# Side-chain replacements in a minibinder against a bacterial nicotinamide mononucleotide transporter

Target transporter: MSPLRRLNALVERNIRAVEMTGVLMRIFSFSLVSWLGPESPFLFVWAFNTVDAVLLSWCAILKKDWAYTLLNVFWIGVGVVGVLRAAEVGSH

Starting minibinder, 65 residues: PSKYEIIYELKSLQIEVAFLKAEIEFLEEKKDDDDEDEEEIEKLKKKLAENMIIQIILYFILLAQ

Predicted complex (target, then binder):
């Protein structure tokens, strides 16, 4: 059995917990933006957004909520590009 | 609007989606088949779709900054 099939089965079995984790991460990153204002550490906010989007898109696929899946996949792409650009600036 | 204001609104919309989905699921599990519940579900689904579209629009506005 491939590692991906094992992980998908685990997510499906614990779908409520995985979905809640994604929502809590979004609440946390929103709290950071709201509390810290314009000085927010936006790199960390976008990194958290990427992780929660992965969790929520996985759950949305399993629930067959294709509109929400598409939105979260979009945010994954945005977040990955943002993190990679930040890493390139710091690599030299 | 400033980049901070757009990001704040984006994050707010993302959280609103989670609450809308939770409320829709609660009403659907209720299974009363009440006409008022069915109307509320459709109203919430419309708000959910609008929220998702607004998120995409706000990102492209942010990108244009």
């Amino acid at each position: 059995m491939s590692p991906l099939r094992r992980l998908n089965a685990l997510v499906e079995r614990n779908i409520r917990a995985v979905e809640m984790t994604g929502v809590l991460m979004r609440i946390f990153s929103f709290s950071l933006v709201s509390w810290l204002g314009p000085e927010s550490p936006f790199l960390f906010v976008w990194a958290f957004n990427t992780v929660d989007a992965v969790l929520l898109s996985w759950c949305a696929i399993l629930k067959k909520d294709w509109a929400y899946t598409l939105l979260n996949v979009f945010w994954i792409g945005v977040g990955v590009v943002g993190v990679l650009r930040a890493a390139e600036v710091g690599s030299h | 609007p400033s980049k901070y204001e757009i990001i704040y609104e984006l994050k707010s919309l993302q959280i609103e989606v989670a609450f809308l989905k939770a409320e829709i699921e609660f009403l659907e599990e209720k299974k009363d088949d009440d006409d008022e519940d069915e109307e509320e579900i459709e109203k919430l689904k419309k708000k959910l779709a609008e929220n998702m579209i607004i998120q995409i629009i706000l990102y492209f506005i942010l990108l244009a900054q």

The site is mostly helical. Binder helix 1 runs from the target's hydrophobic Phe30, Val33 and Phe42, past Arg26 and Asn49, to Lys63 and Asp65. Helix 2 covers the target's Leu71, Phe74, Trp75 and Val78.

All structures and binding outcomes here are computed, not measured. Each variant is compared with its parent, the best design so far.

## 1. Val17Arg, Lys21Ile, Met52Glu

All three original residues touch target Tyr68; Lys21 also pairs with target Asp65, and Met52 lies against Ala67 and Leu71. The variant ranks far lower, with no reliable placement on the target. New charges at hydrophobic contacts may be responsible, though the replacements cannot be separated.

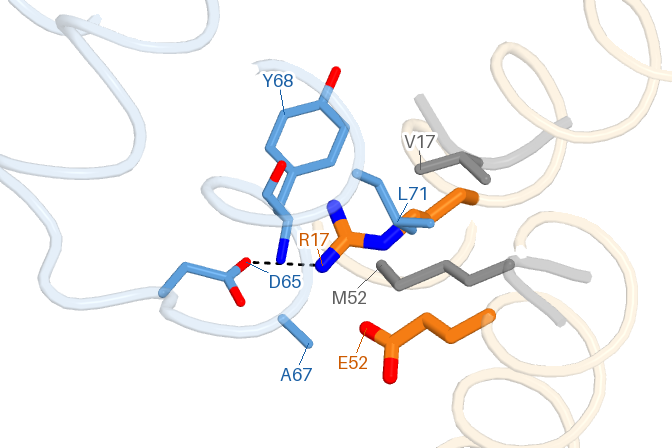
Met52Glu and Val17Arg near target Tyr68 and Leu71, with old side chains gray, new ones orange and target residues blue. Here and below, any dashes link polar atoms that lie close in one sampled model; a bond that most other predictions lack is treated as absent in the text.

## 2. Lys11Phe

Lys11 hydrogen-bonds to target Ser29 and leans on Phe30. The ranking hardly moves, so the parent stays. The ring adds contacts with target Val33, Val45 and Trp46, perhaps offset by the loss of hydrogen bonds to Ser29 and, from binder Gln14, to Asn49.

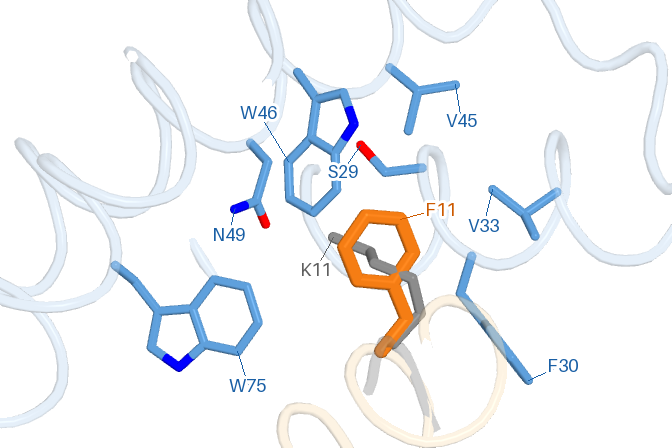
Lys11Phe among target Ser29, Phe30, Val33, Val45 and Trp46.

## 3. Tyr8Glu, Ile56Leu, Tyr59Phe

Tyr8 covers target Phe30, Val33 and Ser34, Ile56 grazes Leu71, and Tyr59 meets Phe74, Trp75 and Val78. This combination ranks far lower. Its binding geometry is uncertain, but a carboxylate at position 8 plausibly suits that largely hydrophobic patch poorly.

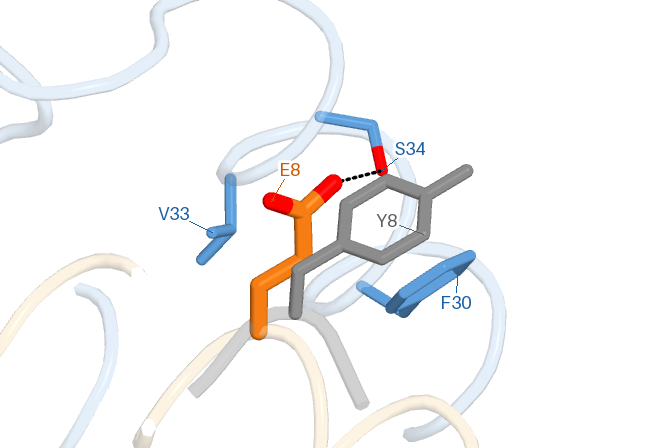
Tyr8Glu beside target Phe30, Val33 and Ser34.

## 4. Lys11Thr

Threonine replaces the lysine lying against target Ser29 and Phe30. The result ranks lower. Thr11 keeps only Phe30, and binder Tyr4 loses its hydrogen bond to the target's Val33 backbone. The short side chain probably underfills this space.

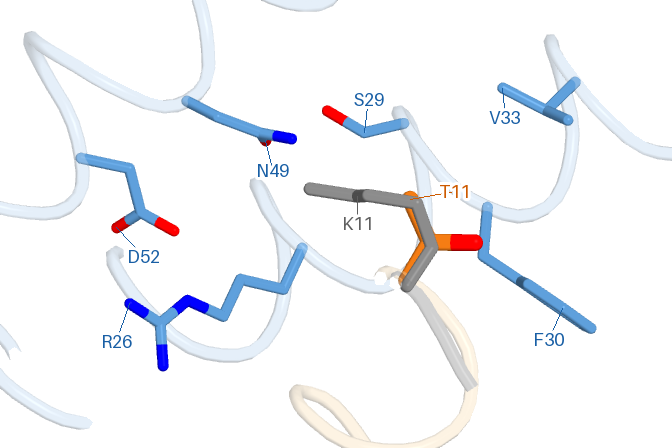
Lys11Thr near target Ser29, Phe30 and Val33.

## 5. Ile7Val, Ser12Arg, Ile15Val, Leu62Val

Ile7 touches target Phe42, Ser12 touches Phe30, Ile15 spans Arg26, Ile27 and Phe30, and Leu62 brushes Trp46. The variant ranks level with the parent and is not kept. Only the marginal Trp46 contact disappears, suggesting that these positions tolerate modest aliphatic trimming.

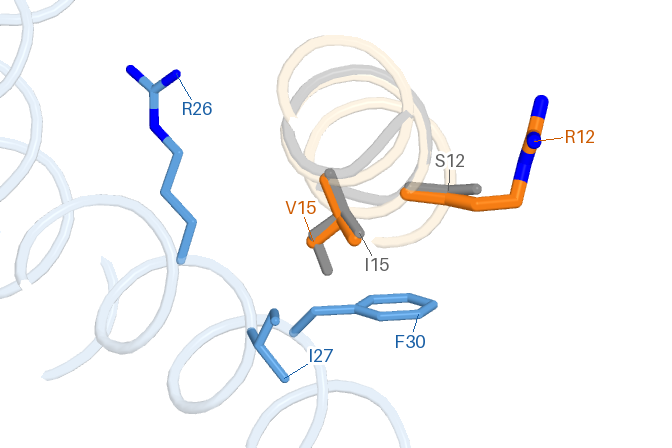
Ile15Val and Ser12Arg beside target Arg26, Ile27 and Phe30.

## 6. Ile7Phe, Gln14His, Gln55Tyr, Tyr59Phe

Gln14 and Gln55 hydrogen-bond to target Asn49 and Trp75 respectively, while Ile7 meets Phe42 and Tyr59 the patch around Phe74. The ranking is far lower, and no dependable complex emerges. Rigid rings may be unable to reproduce the glutamines' hydrogen bonds.

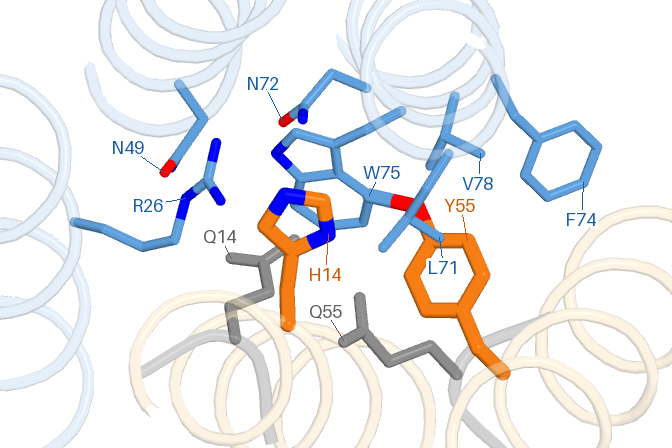
Gln14His and Gln55Tyr with target Arg26, Asn49, Leu71 and Trp75.

## 7. Ser12Gly, Val17Ala, Lys21Gln, Ala49Phe

Ser12 contacts target Phe30, Val17 contacts Tyr68, and Lys21 bridges to Asp65; binder Ala49 has no lasting partner. Together the replacements rank far lower, leaving the binder's position unresolved. Glycine could destabilize helix 1 and alanine reduce packing, but neither is tested alone.

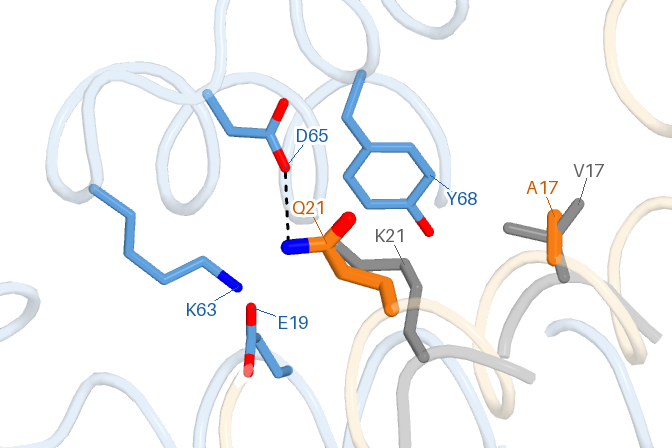
Lys21Gln and Val17Ala near target Asp65 and Tyr68.

## 8. Lys11Ser, Gln14Ser, Tyr59Thr

Lys11 and Gln14 hydrogen-bond to target Ser29 and Asn49, and Tyr59 rests on Phe74, Trp75 and Val78. This variant ranks far lower and cannot be placed confidently. The serines are probably too short to reach the former partners.

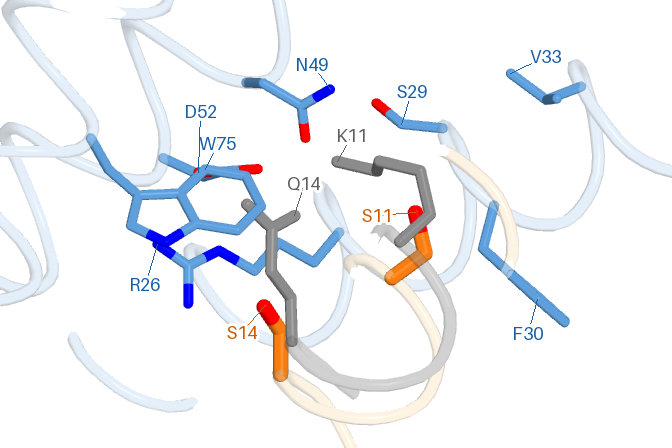
Lys11Ser and Gln14Ser near target Arg26, Ser29 and Asn49.

## 9. Ile15Glu, Val17Lys, Ala18Val

Ile15 sits against target Arg26, Ile27 and Phe30, Val17 against Tyr68, and Ala18 against Val23. The trio ranks far lower. Without a trustworthy structure, the cost of charging two hydrophobic contacts is only a likely explanation.

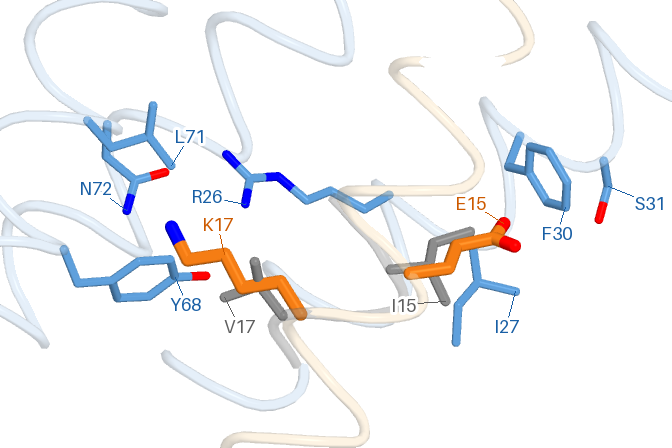
Ile15Glu and Val17Lys laid onto the parent's pose, near target Ile27, Phe30 and Tyr68.

## 10. Val17Ile, Lys21Ile, Ile56Val, Tyr59Glu

Val17 and Lys21 share target Tyr68, with Lys21 also reaching Asp65; Ile56 skims Leu71, and Tyr59 covers the Phe74 patch. The design ranks far lower, with no convincing binding mode. Glutamate facing a nonpolar surface may contribute.

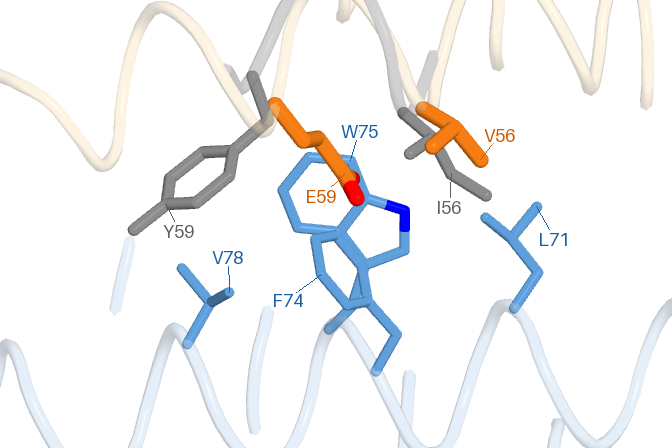
Tyr59Glu and Ile56Val laid onto the parent's pose, near target Leu71, Phe74 and Val78.

## 11. Lys3Glu, Tyr4Phe, Ala18Asp

Lys3 makes no persistent contact. Tyr4 hydrogen-bonds to the target's Val33 backbone and lies over Gly37 and Pro38, while Ala18 touches Val23. This variant ranks far higher and becomes the parent.

Asp18 forms a salt bridge with target Arg26 and a hydrogen bond with Tyr68. Phe4 gives up its hydrogen bond but adds target Phe42, and Glu3 remains unengaged. Pairing the arginine is an attractive explanation, although no replacement can be credited alone.

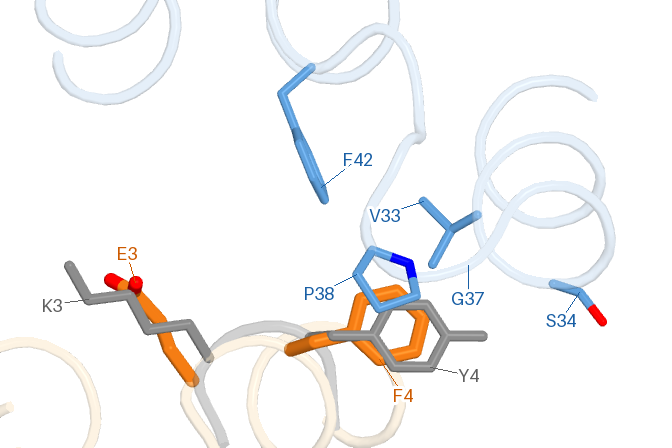
Tyr4Phe and Lys3Glu with target Val33, Gly37, Pro38 and Phe42.

## 12. Tyr8Ser, Ile15Met, Glu25His, Met52Phe

Tyr8 and Ile15 flank target Phe30, Glu25 pairs with Lys63, and Met52 contacts Ala67, Tyr68 and Leu71. The set ranks far lower. Ser8 scarcely reaches the target, Met15 retains only Phe30, His25 loses the salt bridge, and Phe52 shifts toward target Leu70 and Phe74. Binder Asp18 also loses packing, suggesting that helix 1 seats less well.

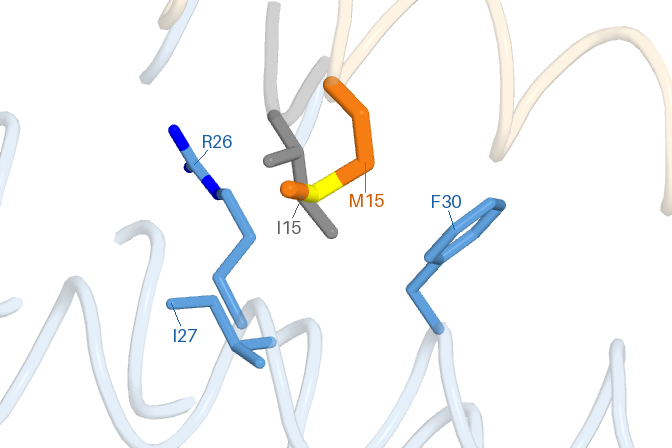
Ile15Met beside target Arg26, Ile27 and Phe30.

## 13. Lys11Leu

In this parent, Lys11 hydrogen-bonds to target Ser29 and Asn49 amid Phe30, Val33 and Val45. Leucine ranks higher and is carried forward. It contacts target Phe30, Val33 and Trp75, and probably fills this mostly nonpolar space without the cost of burying a charge.

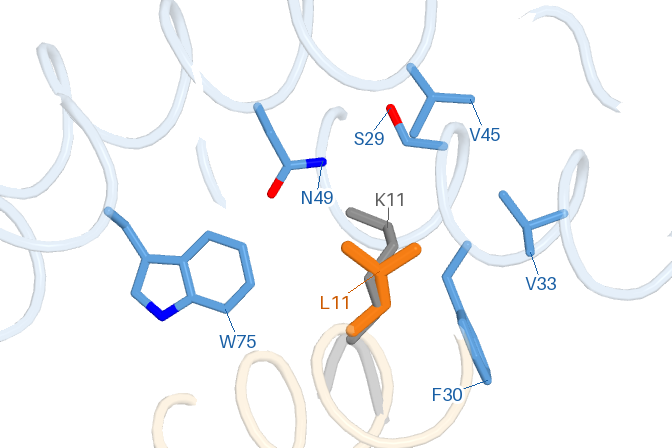
Lys11Leu among target Ser29, Phe30, Val33 and Trp75.

## 14. Ile7Leu, Gln14Asn, Met52Glu, Tyr59Phe

Ile7 meets target Phe42 and Trp46, Gln14 bonds to Asn49, Met52 touches Ala67 and Leu71, and Tyr59 touches Phe74 and Val78. The variant ranks far lower. Leu7 and Phe59 broaden their contacts, but Asn14 loses the hydrogen bond and Glu52 keeps only Leu71. The shorter amide and the charge on a hydrophobic surface may outweigh the added packing.

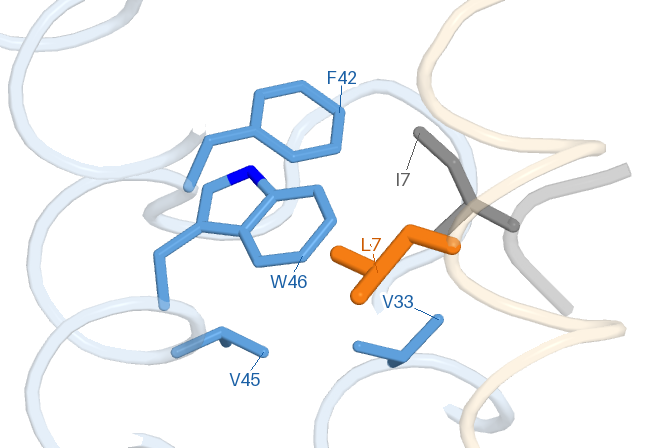
Ile7Leu among target Val33, Phe42, Val45 and Trp46.

## 15. Tyr8His, Leu10Ile, Glu25Asp, Tyr59Gly

Tyr8 lies on target Phe30 and Ser34, Leu10 on Trp75, and Tyr59 on Phe74 and Val78. Glu25 pairs with target Lys63 but sits near the like-charged Glu19 and Asp65. The combination ranks higher, and all four replacements are kept.

His8 gains a hydrogen bond to Ser34, Ile10 retains Trp75, and Asp25 holds the salt bridge without those acidic neighbours close by. These polar adjustments may compensate for Gly59, which makes only glancing contact.

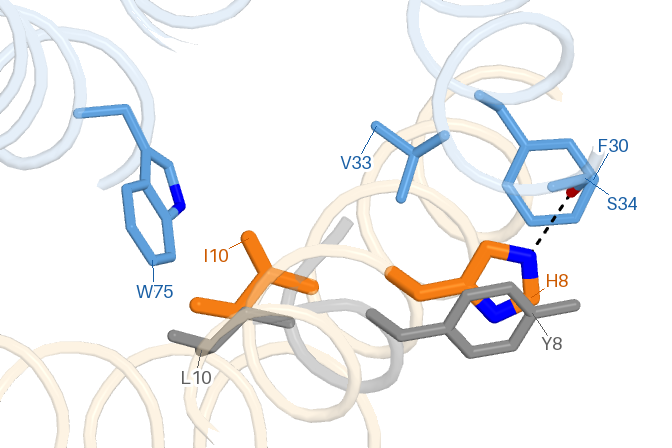
Tyr8His and Leu10Ile with target Phe30, Val33, Ser34 and Trp75.

## 16. Ile7Phe, Leu11Ala, Phe19Asn

Ile7 contacts target Phe42 and Trp46, Leu11 now contacts Ser29 and Phe30, and binder Phe19 contacts Val23. The result ranks lower. Phe7 reaches further across the target, but Ala11 keeps only Phe30, Asn19 disengages, and binder Gln14 loses its bond to Asn49. As with threonine, position 11 may be underfilled.

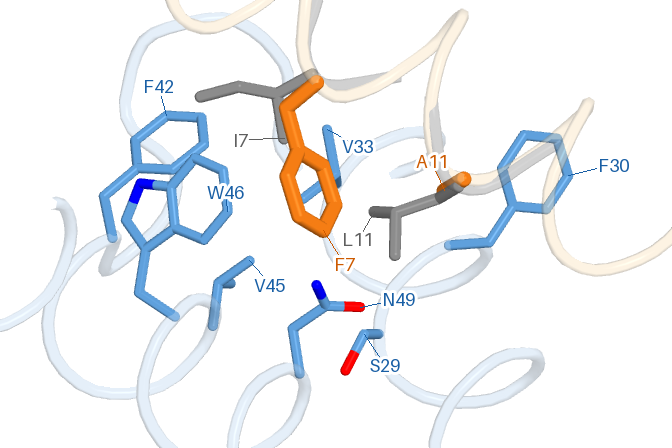
Ile7Phe and Leu11Ala near target Phe30, Phe42, Trp46 and Asn49.

## 17. Ile15Leu, Lys21Ile, Met52Gln, Gly59Leu

Ile15 spans target Arg26, Ile27 and Phe30, Lys21 pairs with Asp65, Met52 covers Ala67, Tyr68 and Leu71, and Gly59 grazes Phe74 and Trp75. This design ranks far lower. Leu15 keeps its partners and Leu59 gains packing, but Ile21 loses the salt bridge and Gln52 retains only Leu71. Binder Gln55 loses its Leu71 contact, so thinner packing there may contribute.

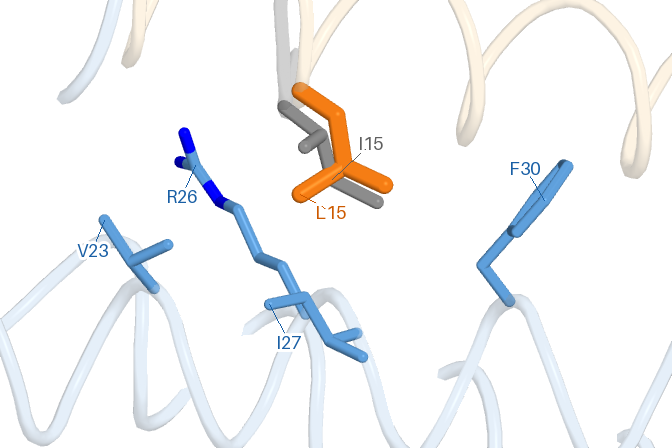
Ile15Leu near target Val23, Arg26, Ile27 and Phe30.

## 18. Ile7Thr, Lys21Gln, Glu39Lys

Ile7 rests against target Phe42 and Trp46, and Lys21 against Asp65 and Tyr68; Glu39 has no regular target contact. The ranking is essentially unchanged, and the parent stays. Thr7 keeps both aromatics, while Gln21 keeps Tyr68 but loses Asp65, suggesting that this salt bridge is dispensable here.

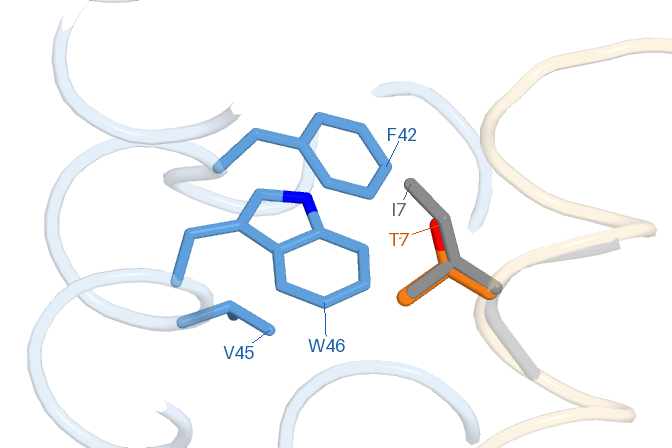
Ile7Thr beside target Phe42, Val45 and Trp46.

## What this target wants from a binder

The best design is variant 15, which ranks far higher than the start and has a confidently predicted interface. It carries Lys3Glu, Tyr4Phe, Tyr8His, Leu10Ile, Lys11Leu, Ala18Asp, Glu25Asp and Tyr59Gly.

Final sequence: PSEFEIIHEILSLQIEVDFLKAEIDFLEEKKDDDDEDEEEIEKLKKKLAENMIIQIILGFILLAQ

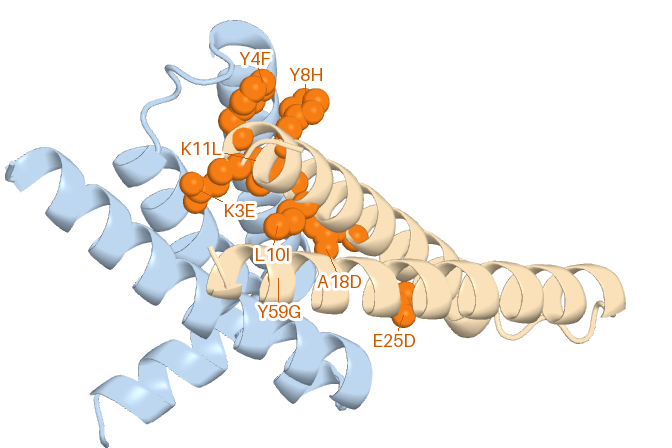
The final complex, with the target pale blue, the binder pale orange and side chains that differ from the start as orange spheres.

The predictions favor hydrophobic packing along helix 1: Phe4 and Ile7 against target Phe42, Ile10 against Trp75, and Leu11 and Ile15 around Phe30. Leucine at 11 is the only gain isolated by a single replacement. On helix 2, they favor Met52 over target Ala67, Tyr68 and Leu71, while position 59 needs no aromatic ring.

Polar side chains are favored where they reach a partner: Asp18 with target Arg26 and Tyr68, His8 with Ser34, Gln14 with Asn49, Asp25 with Lys63, and Gln55 with Trp75.

The predictions disfavor small residues at 11. On the weaker evidence of combined replacements, they also argue against glutamate at 8, 15, 52 or 59, positive charge at 17, isoleucine at 21, and giving up Gln14 or Met52.